Student: The target is a DNA-binding helix-turn-helix protein from unclassified Erysipelotrichaceae, possibly just one domain: MRQRTKHPATELTGMKLRELREKAGMTLRELANRSMIDFTYIKKIELGVSDPSIITLDILLQAMDLNLQDFFDSEYEYNFLQIEGNSEKNDI

The starting nanobody, numbered sequentially along its chain, is: QVQLVESGGGLVQPRGSLRLSCAASGFTENIKFDSWYRQAPGKEREMVSTILNKRGGTNYSDSVKGRFTISRDNAKNTVYLHMNSLKPEDTAVYYCNAFRGSGSPWGQGTQVTVSS

This is the structural model for those sequences.
């Protein structure tokens, strides 16, 4: 098992997916049933343990009547500059 | 750009019925699903029911299954919560939410009080 450095984008994606599922009023079981994606895999995605493919993410979103545009057009910001550097270290 | 107005709250006796309405106005075309939430004094806001606009699927919290029904009238841009067999535990402020991604608005709430 290759150790992967946790990327904030994977963690944010998982957290946002969980938030959307809960807002849609769905349990993990219901989302698994409607998407035909394994319950345990969805749980790992939501926890930020698994990095979903774009296709997997789209399938999960479509089960909630959402698409990738809806997912990325949200109040959560993906800011990879903060991931690559420390904004407090601008004196470097 | 989307405004939500709840109505239909009030005082009702146990085992009574009530219908809440949530009328949406403005740019409603991107609403993906509508939800009812409730918040009793001193408690966290909790989900009650959701209706998906595209597929029409409905979801309910365990505490209201079999008693409450959510529905949507697309022509009126209005979501309803039909509440039957009301219990004192259903006493709360009821809020609607229209999910449209960024900027998913809330209504101001309508009080439901079930006498004990």
């Amino acid at each position: 098992m290759r150790q992967r450095t946790k990327h904030p984008a994977t963690e944010l994606t998982g957290m946002k997916l969980r938030e959307l599922r809960e807002k849609a009023g769905m349990t993990l079981r219901e989302l698994a049933n409607r998407s035909m994606i394994d319950f345990t895999y969805i749980k790992k995605i939501e926890l930020g343990v698994s990095d979903p493919s774009i296709i997997t993410l789209d399938i999960l979103l479509q089960a909630m009547d959402l698409n990738l545009q809806d997912f990325f057009d949200s109040e959560y910001e993906y800011n990879f500059l903060q991931i690559e550097g420390n904004s407090e270290k601008n004196d470097i | 750009q989307v405004q939500l107005v709840e109505s239909g709250g009030g005082l009702v006796q146990p085992r009574g019925s009530l219908r809440l309405s949530c009328a949406a106005s403005g740019f409603t075309e991107n609403i993906k699903f509508d939800s009812w939430y409730r918040q009793a004094p001193g408690k966290e806001r909790e989900m009650v029911s959701t209706i998906l606009n595209k597929r029409g699927g409905t979801n309910y919290s365990d505490s209201v299954k079999g008693r409450f029904t959510i529905s949507r009238d697309n022509a009126k841009n209005t979501v309803y919560l039909h509440m039957n067999s009301l219990k004192p535990e259903d006493t709360a402020v009821y809020y609607c939410n229209a999910f449209r991604g960024s900027g998913s608005p809330w209504g101001q709430g309508t009080q439901v009080t079930v006498s004990s």

How does it sit?

Tutor: Every structure here is a model, so read each effect on binding as a prediction. The binder's F33 and F99 cover a largely hydrophobic patch formed by the target's L20, K23, A24 and L66. Its CDR2 loop meets the target's D65, while its K32, in CDR1, forms a salt bridge with the target's D70.

Student: The first step combines K54->R and S102->H. The binder's K54, in CDR2, lies against the target's D65 and bonds to it through its backbone; S102, in CDR3, grazes the target's D73.

Tutor: Predicted affinity holds steady, so neither is kept. R54 repeats lysine's contacts, and H102 only brushes D73 and E75.

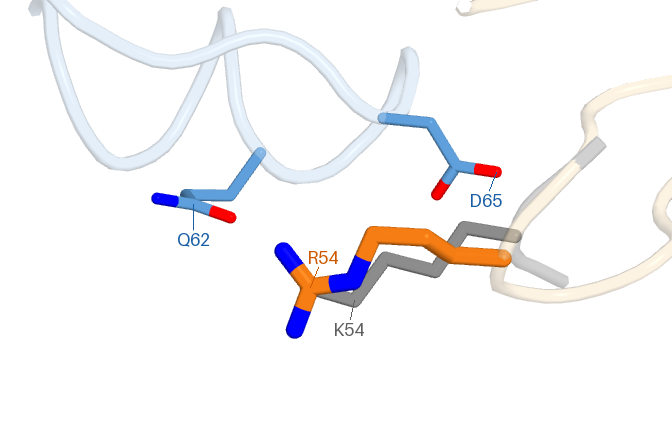
K54->R near the target's Q62 and D65, with the old side chain gray, the new one orange and target residues blue. In every panel, a dashed line is a polar contact in that particular model; the discussion ignores those that don't recur across predictions.

Student: What about T58->S in CDR2? The threonine hardly reaches the target's R34.

Tutor: The prediction is essentially unchanged, and T58 stays. Serine makes no lasting contact, so the position seems peripheral.

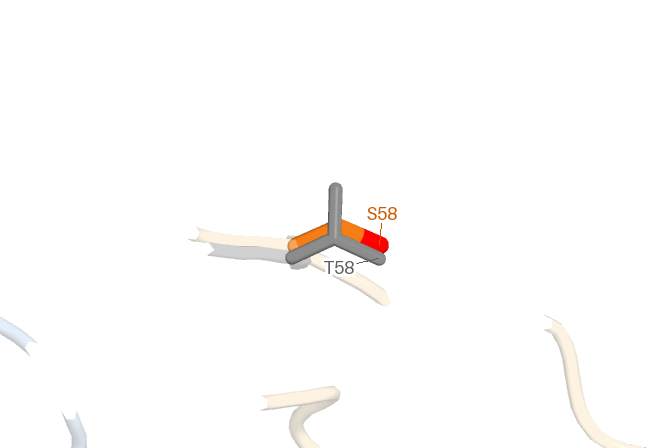
T58->S, with no target residue close enough to draw.

Student: And F33->W in CDR1, where phenylalanine rests on the target's K23, A24 and L66?

Tutor: It comes out level in the prediction and is not kept. The larger ring also reaches M64, with no apparent benefit.

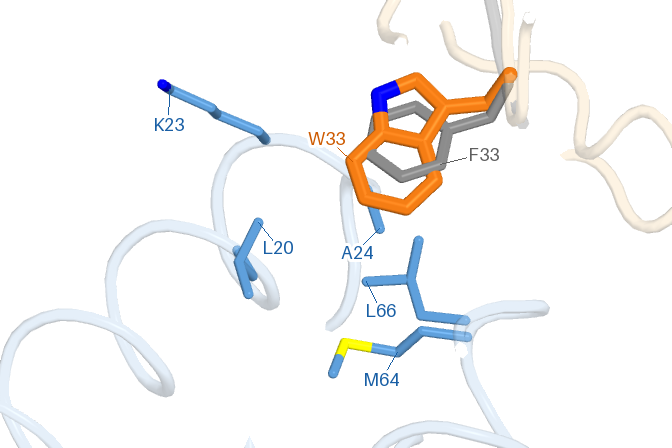
F33->W beside the target's K23, A24, M64 and L66.

Student: L52->S changes a CDR2 leucine lying against the target's M64 and D65.

Tutor: This is predicted to boost binding and becomes the working design. Serine hydrogen-bonds to D65, and a small hydroxyl probably suits that carboxylate better than a greasy side chain. The pose also shifts: the binder's K32 switches its salt bridge to D73, K54 leaves D65 for D70, and G57's backbone bonds to D65.

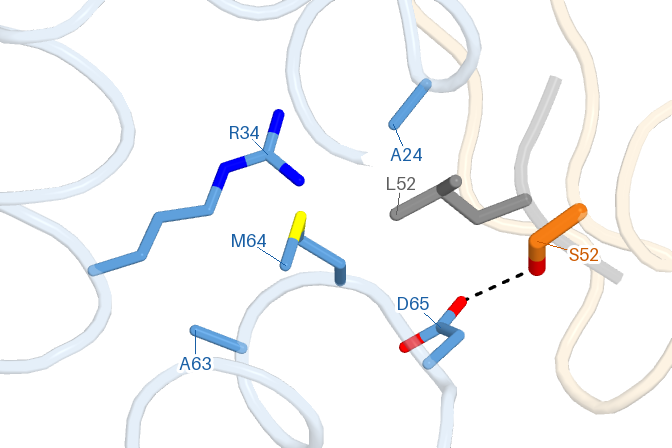
L52->S near the target's M64 and D65.

Student: Next is N59->T in CDR2. Asparagine touches the target's G25 and hydrogen-bonds to R34 and the backbone of A24.

Tutor: Predicted affinity falls, so N59 stays. Threonine keeps the A24 and G25 contacts but loses R34, perhaps because it is shorter.

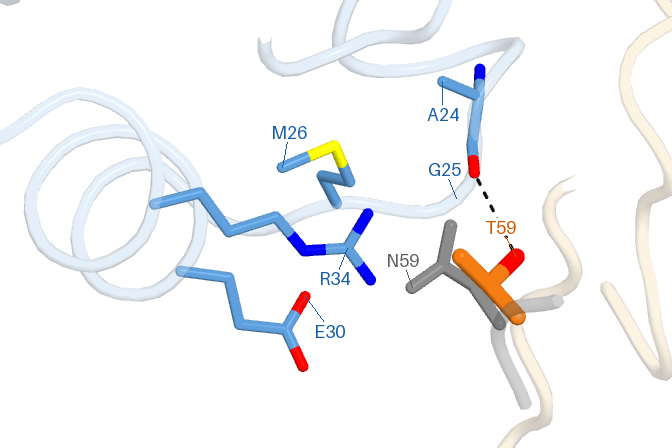
N59->T near the target's A24, G25 and R34.

Student: Suppose N59->L comes with F99->L, in CDR3, where the ring now lies on the target's E19, L20 and K23?

Tutor: Together they are predicted to diminish binding sharply and are dropped. No reliable pose emerges. Losing the amide's hydrogen bonds or the ring's broad surface could each be responsible.

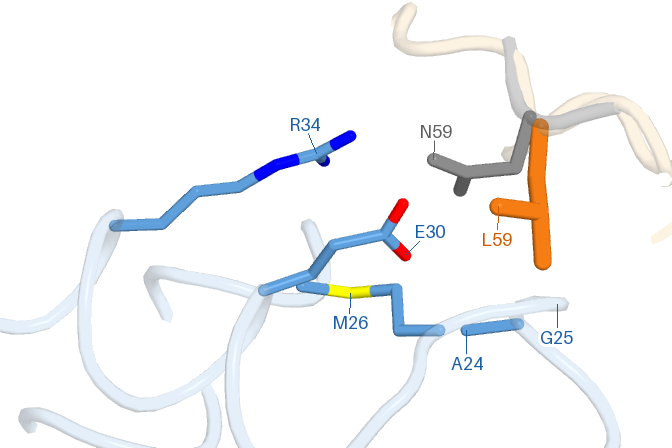
N59->L laid onto the working design's pose, near the target's A24, G25 and R34.

Student: How about T50->S with S52->Y? In CDR2, T50 touches the target's A24 and bonds to K23's backbone, while S52 bonds to D65.

Tutor: The pair comes out far behind in the prediction and is discarded. Its placement is uncertain. Tyrosine may crowd D65, but the two effects cannot be separated.

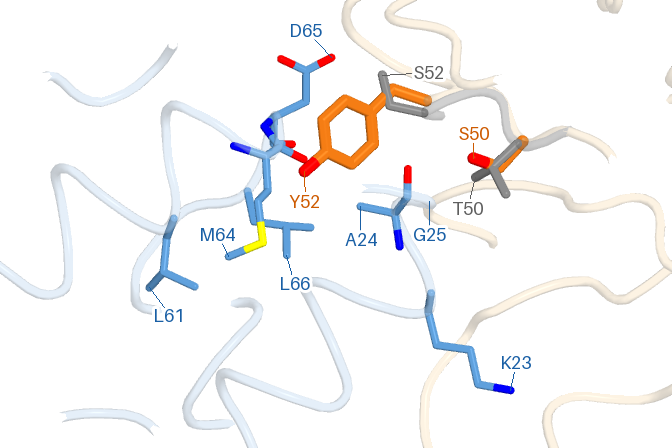
T50->S and S52->Y laid onto the working design's pose, near the target's K23, A24 and D65.

Student: And N59->Y with F99->Y, replacing the amide by the target's R34 and the ring on L20?

Tutor: That is computed to be unfavorable, so both originals stay. Without a dependable pose, I can only suspect bulk at 59 or a hydroxyl near the hydrophobic patch.

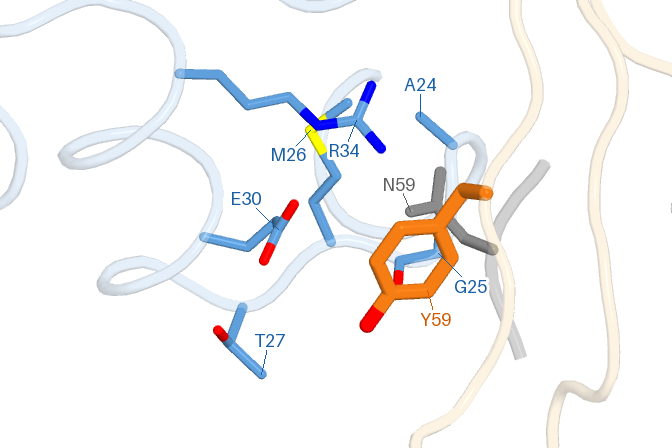
N59->Y near the target's A24, G25 and R34.

Student: R55->H alters a CDR2 arginine that now hydrogen-bonds to the target's Q62 and forms a salt bridge with D65.

Tutor: Predicted affinity drops, and R55 remains. Histidine still bonds to D65, but the salt bridge, the Q62 bonds and the binder's G57 bond to D65 disappear. Those losses may matter in this pose.

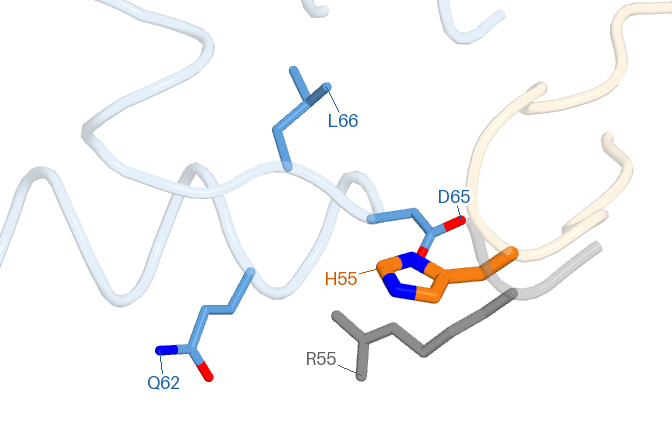
R55->H near the target's Q62 and D65.

Student: What does R55->M do to that same Q62 and D65 partner?

Tutor: It falls behind in the prediction and is set aside. Methionine keeps much of the bulk without the polar bonds, a possible cause, though its pose is too uncertain to tell.

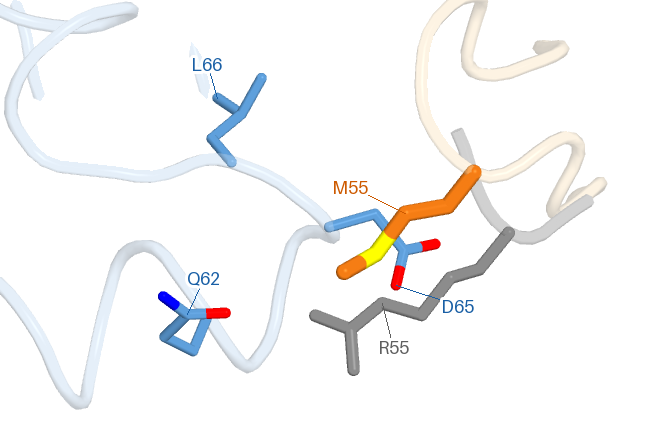
R55->M near the target's Q62, D65 and L66.

Student: G56->D changes a CDR2 glycine with no regular target contact.

Tutor: Predicted affinity plunges, with no convincing pose, so G56 stays. Aspartate might repel the target's nearby D65, or the loop may need glycine's flexibility.

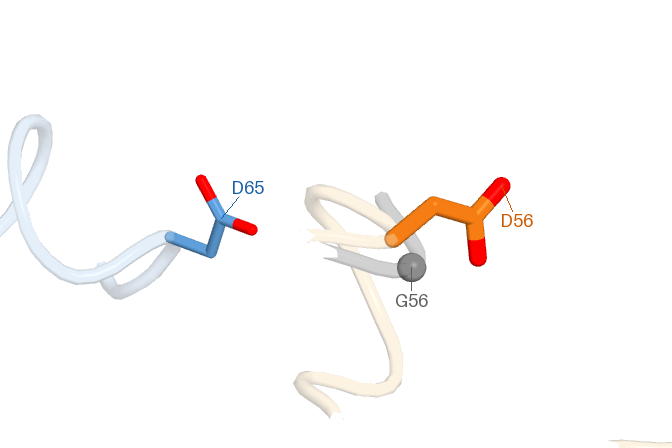
G56->D laid onto the working design's pose, near the target's D65.

Student: Next door is G57->Y. That glycine's backbone bonds to the target's D65.

Tutor: The edit is computed to be favorable and joins the working design. Tyrosine settles against A63 and D65, probably covering surface that glycine leaves bare. The binder's K54 and R55 backbones now bond to D65 and K32 regains D70, although T50 loses its K23 bond.

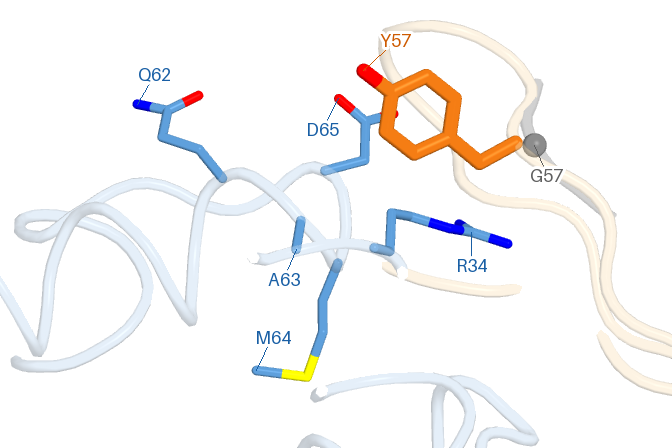
G57->Y near the target's A63, M64 and D65.

Student: Now take R55->W with N59->P. Arginine pairs with the target's D65, and asparagine still bonds to A24 and R34.

Tutor: They are predicted to diminish binding greatly, and neither is kept. No trustworthy pose appears. Tryptophan's bulk or proline's backbone constraint could disturb CDR2.

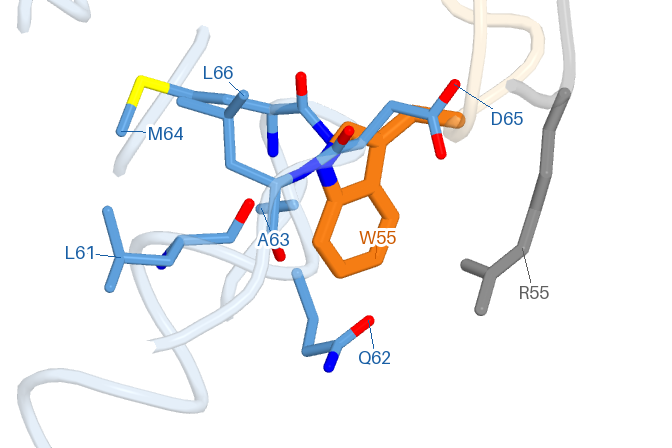
R55->W laid onto the working design's pose, near the target's Q62 and D65.

Student: What about S52->N, at the serine bonded to the target's D65?

Tutor: It is computed to be strongly unfavorable, with no settled pose, so serine stays. Polarity alone seems insufficient; size and bond geometry probably count too.

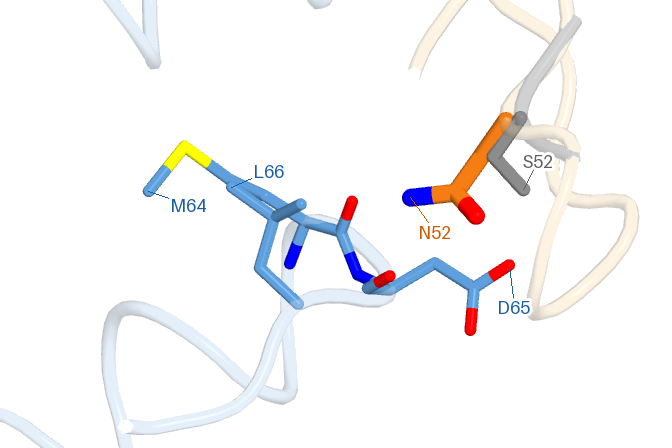
S52->N laid onto the working design's pose, near the target's M64, D65 and L66.

Student: R55->G removes the side chain that forms a salt bridge with the target's D65.

Tutor: Predicted affinity rises, and G55 enters the working design. Glycine scarcely touches D65, and the binder's K32 loses D70, but its N30, in CDR1, gains D73 and E75. Perhaps glycine lets the loop relax in a way larger replacements cannot. With Y57 present, the salt bridge appears dispensable.

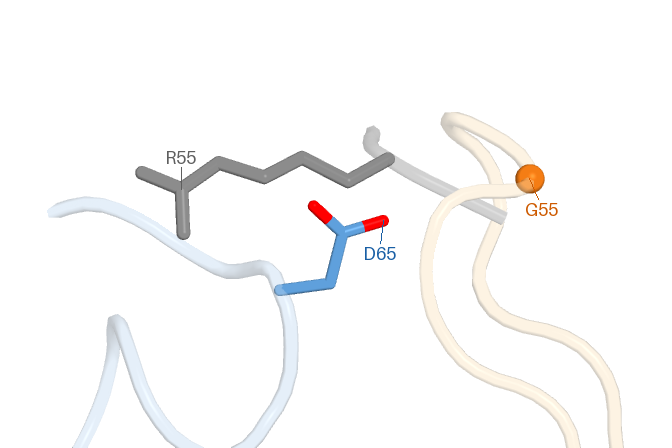
R55->G near the target's D65, with the old binder laid onto the new pose.

Student: Consider K54->R with G101->F. Lysine now bonds to the target's D65 backbone and pairs with D70; G101, in CDR3, just skims Y76.

Tutor: The pair comes out ahead in the prediction and updates the working design. R54 keeps both bonds and adds packing on D65, while F101 nestles against K16, L20 and F71. The binder's K32 returns to D70, and its framework M47 loses contact. Hydrophobic burial by F101 is a plausible cause, but neither edit appears alone.

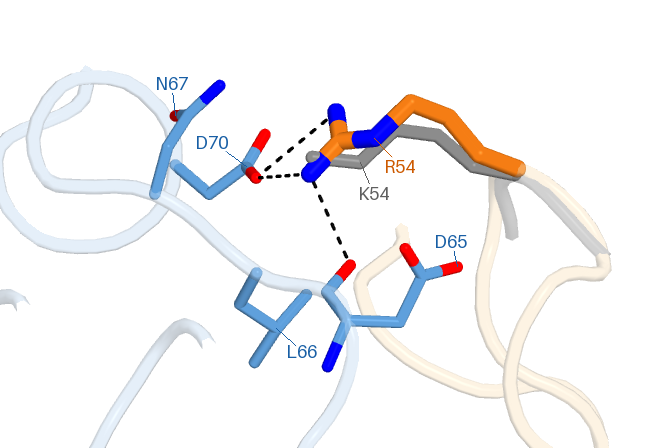
K54->R near the target's D65 and D70.

Student: And S52->R with F101->Y, changing the serine on the target's D65 and the ring on K16, L20 and F71?

Tutor: Predicted affinity falls steeply, so both are dropped. No credible pose forms. Arginine may be too large despite its complementary charge, or tyrosine's hydroxyl may resist burial.

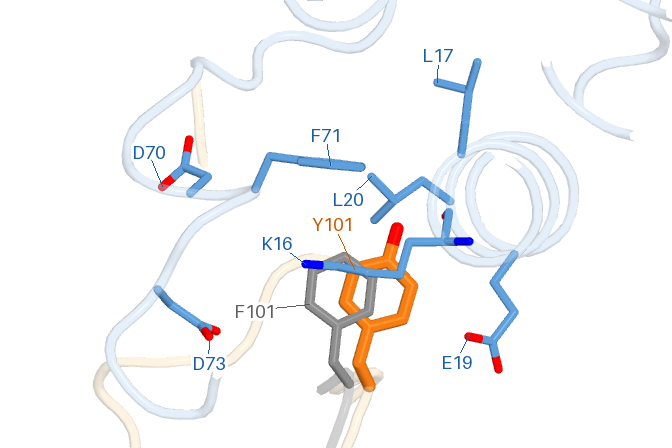
F101->Y laid onto the working design's pose, near the target's K16, L20 and F71.

Student: Which design is best overall?

Tutor: The one carrying L52->S, K54->R, R55->G, G57->Y and G101->F. It has a confidently modelled interface and comes out far ahead of the start in the prediction: QVQLVESGGGLVQPRGSLRLSCAASGFTENIKFDSWYRQAPGKEREMVSTISNRGGYTNYSDSVKGRFTISRDNAKNTVYLHMNSLKPEDTAVYYCNAFRFSGSPWGQGTQVTVSS

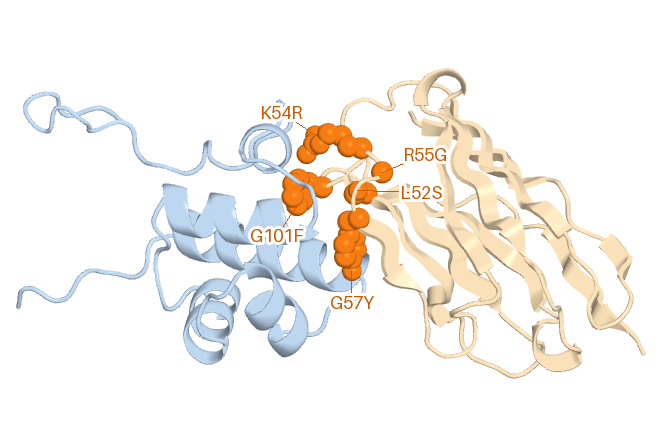
The final complex, with the target pale blue, the binder pale orange and side chains that differ from the start as orange spheres.

Student: So what does this target want from a binder?

Tutor: The predictions favor aromatic cover for its hydrophobic surface: the binder's F33, F99 and F101 surround the target's L20, and Y57 ends up against A24, M26, R34 and M64. The target's acidic edge suits a small hydroxyl at binder position 52, bonded to D65, and positive side chains at 32 and 54, paired with D73 and D70. The binder's T50 and N59 supply hydrogen bonds to the target's backbone from K23 to G25.

The predictions also favor glycine at 55, at least alongside Y57, and at 56. They argue against larger residues at 52, aspartate at 56, histidine or methionine at 55, and replacing N59. Changes to F99 and F101 deserve caution too, though these appear only in paired edits.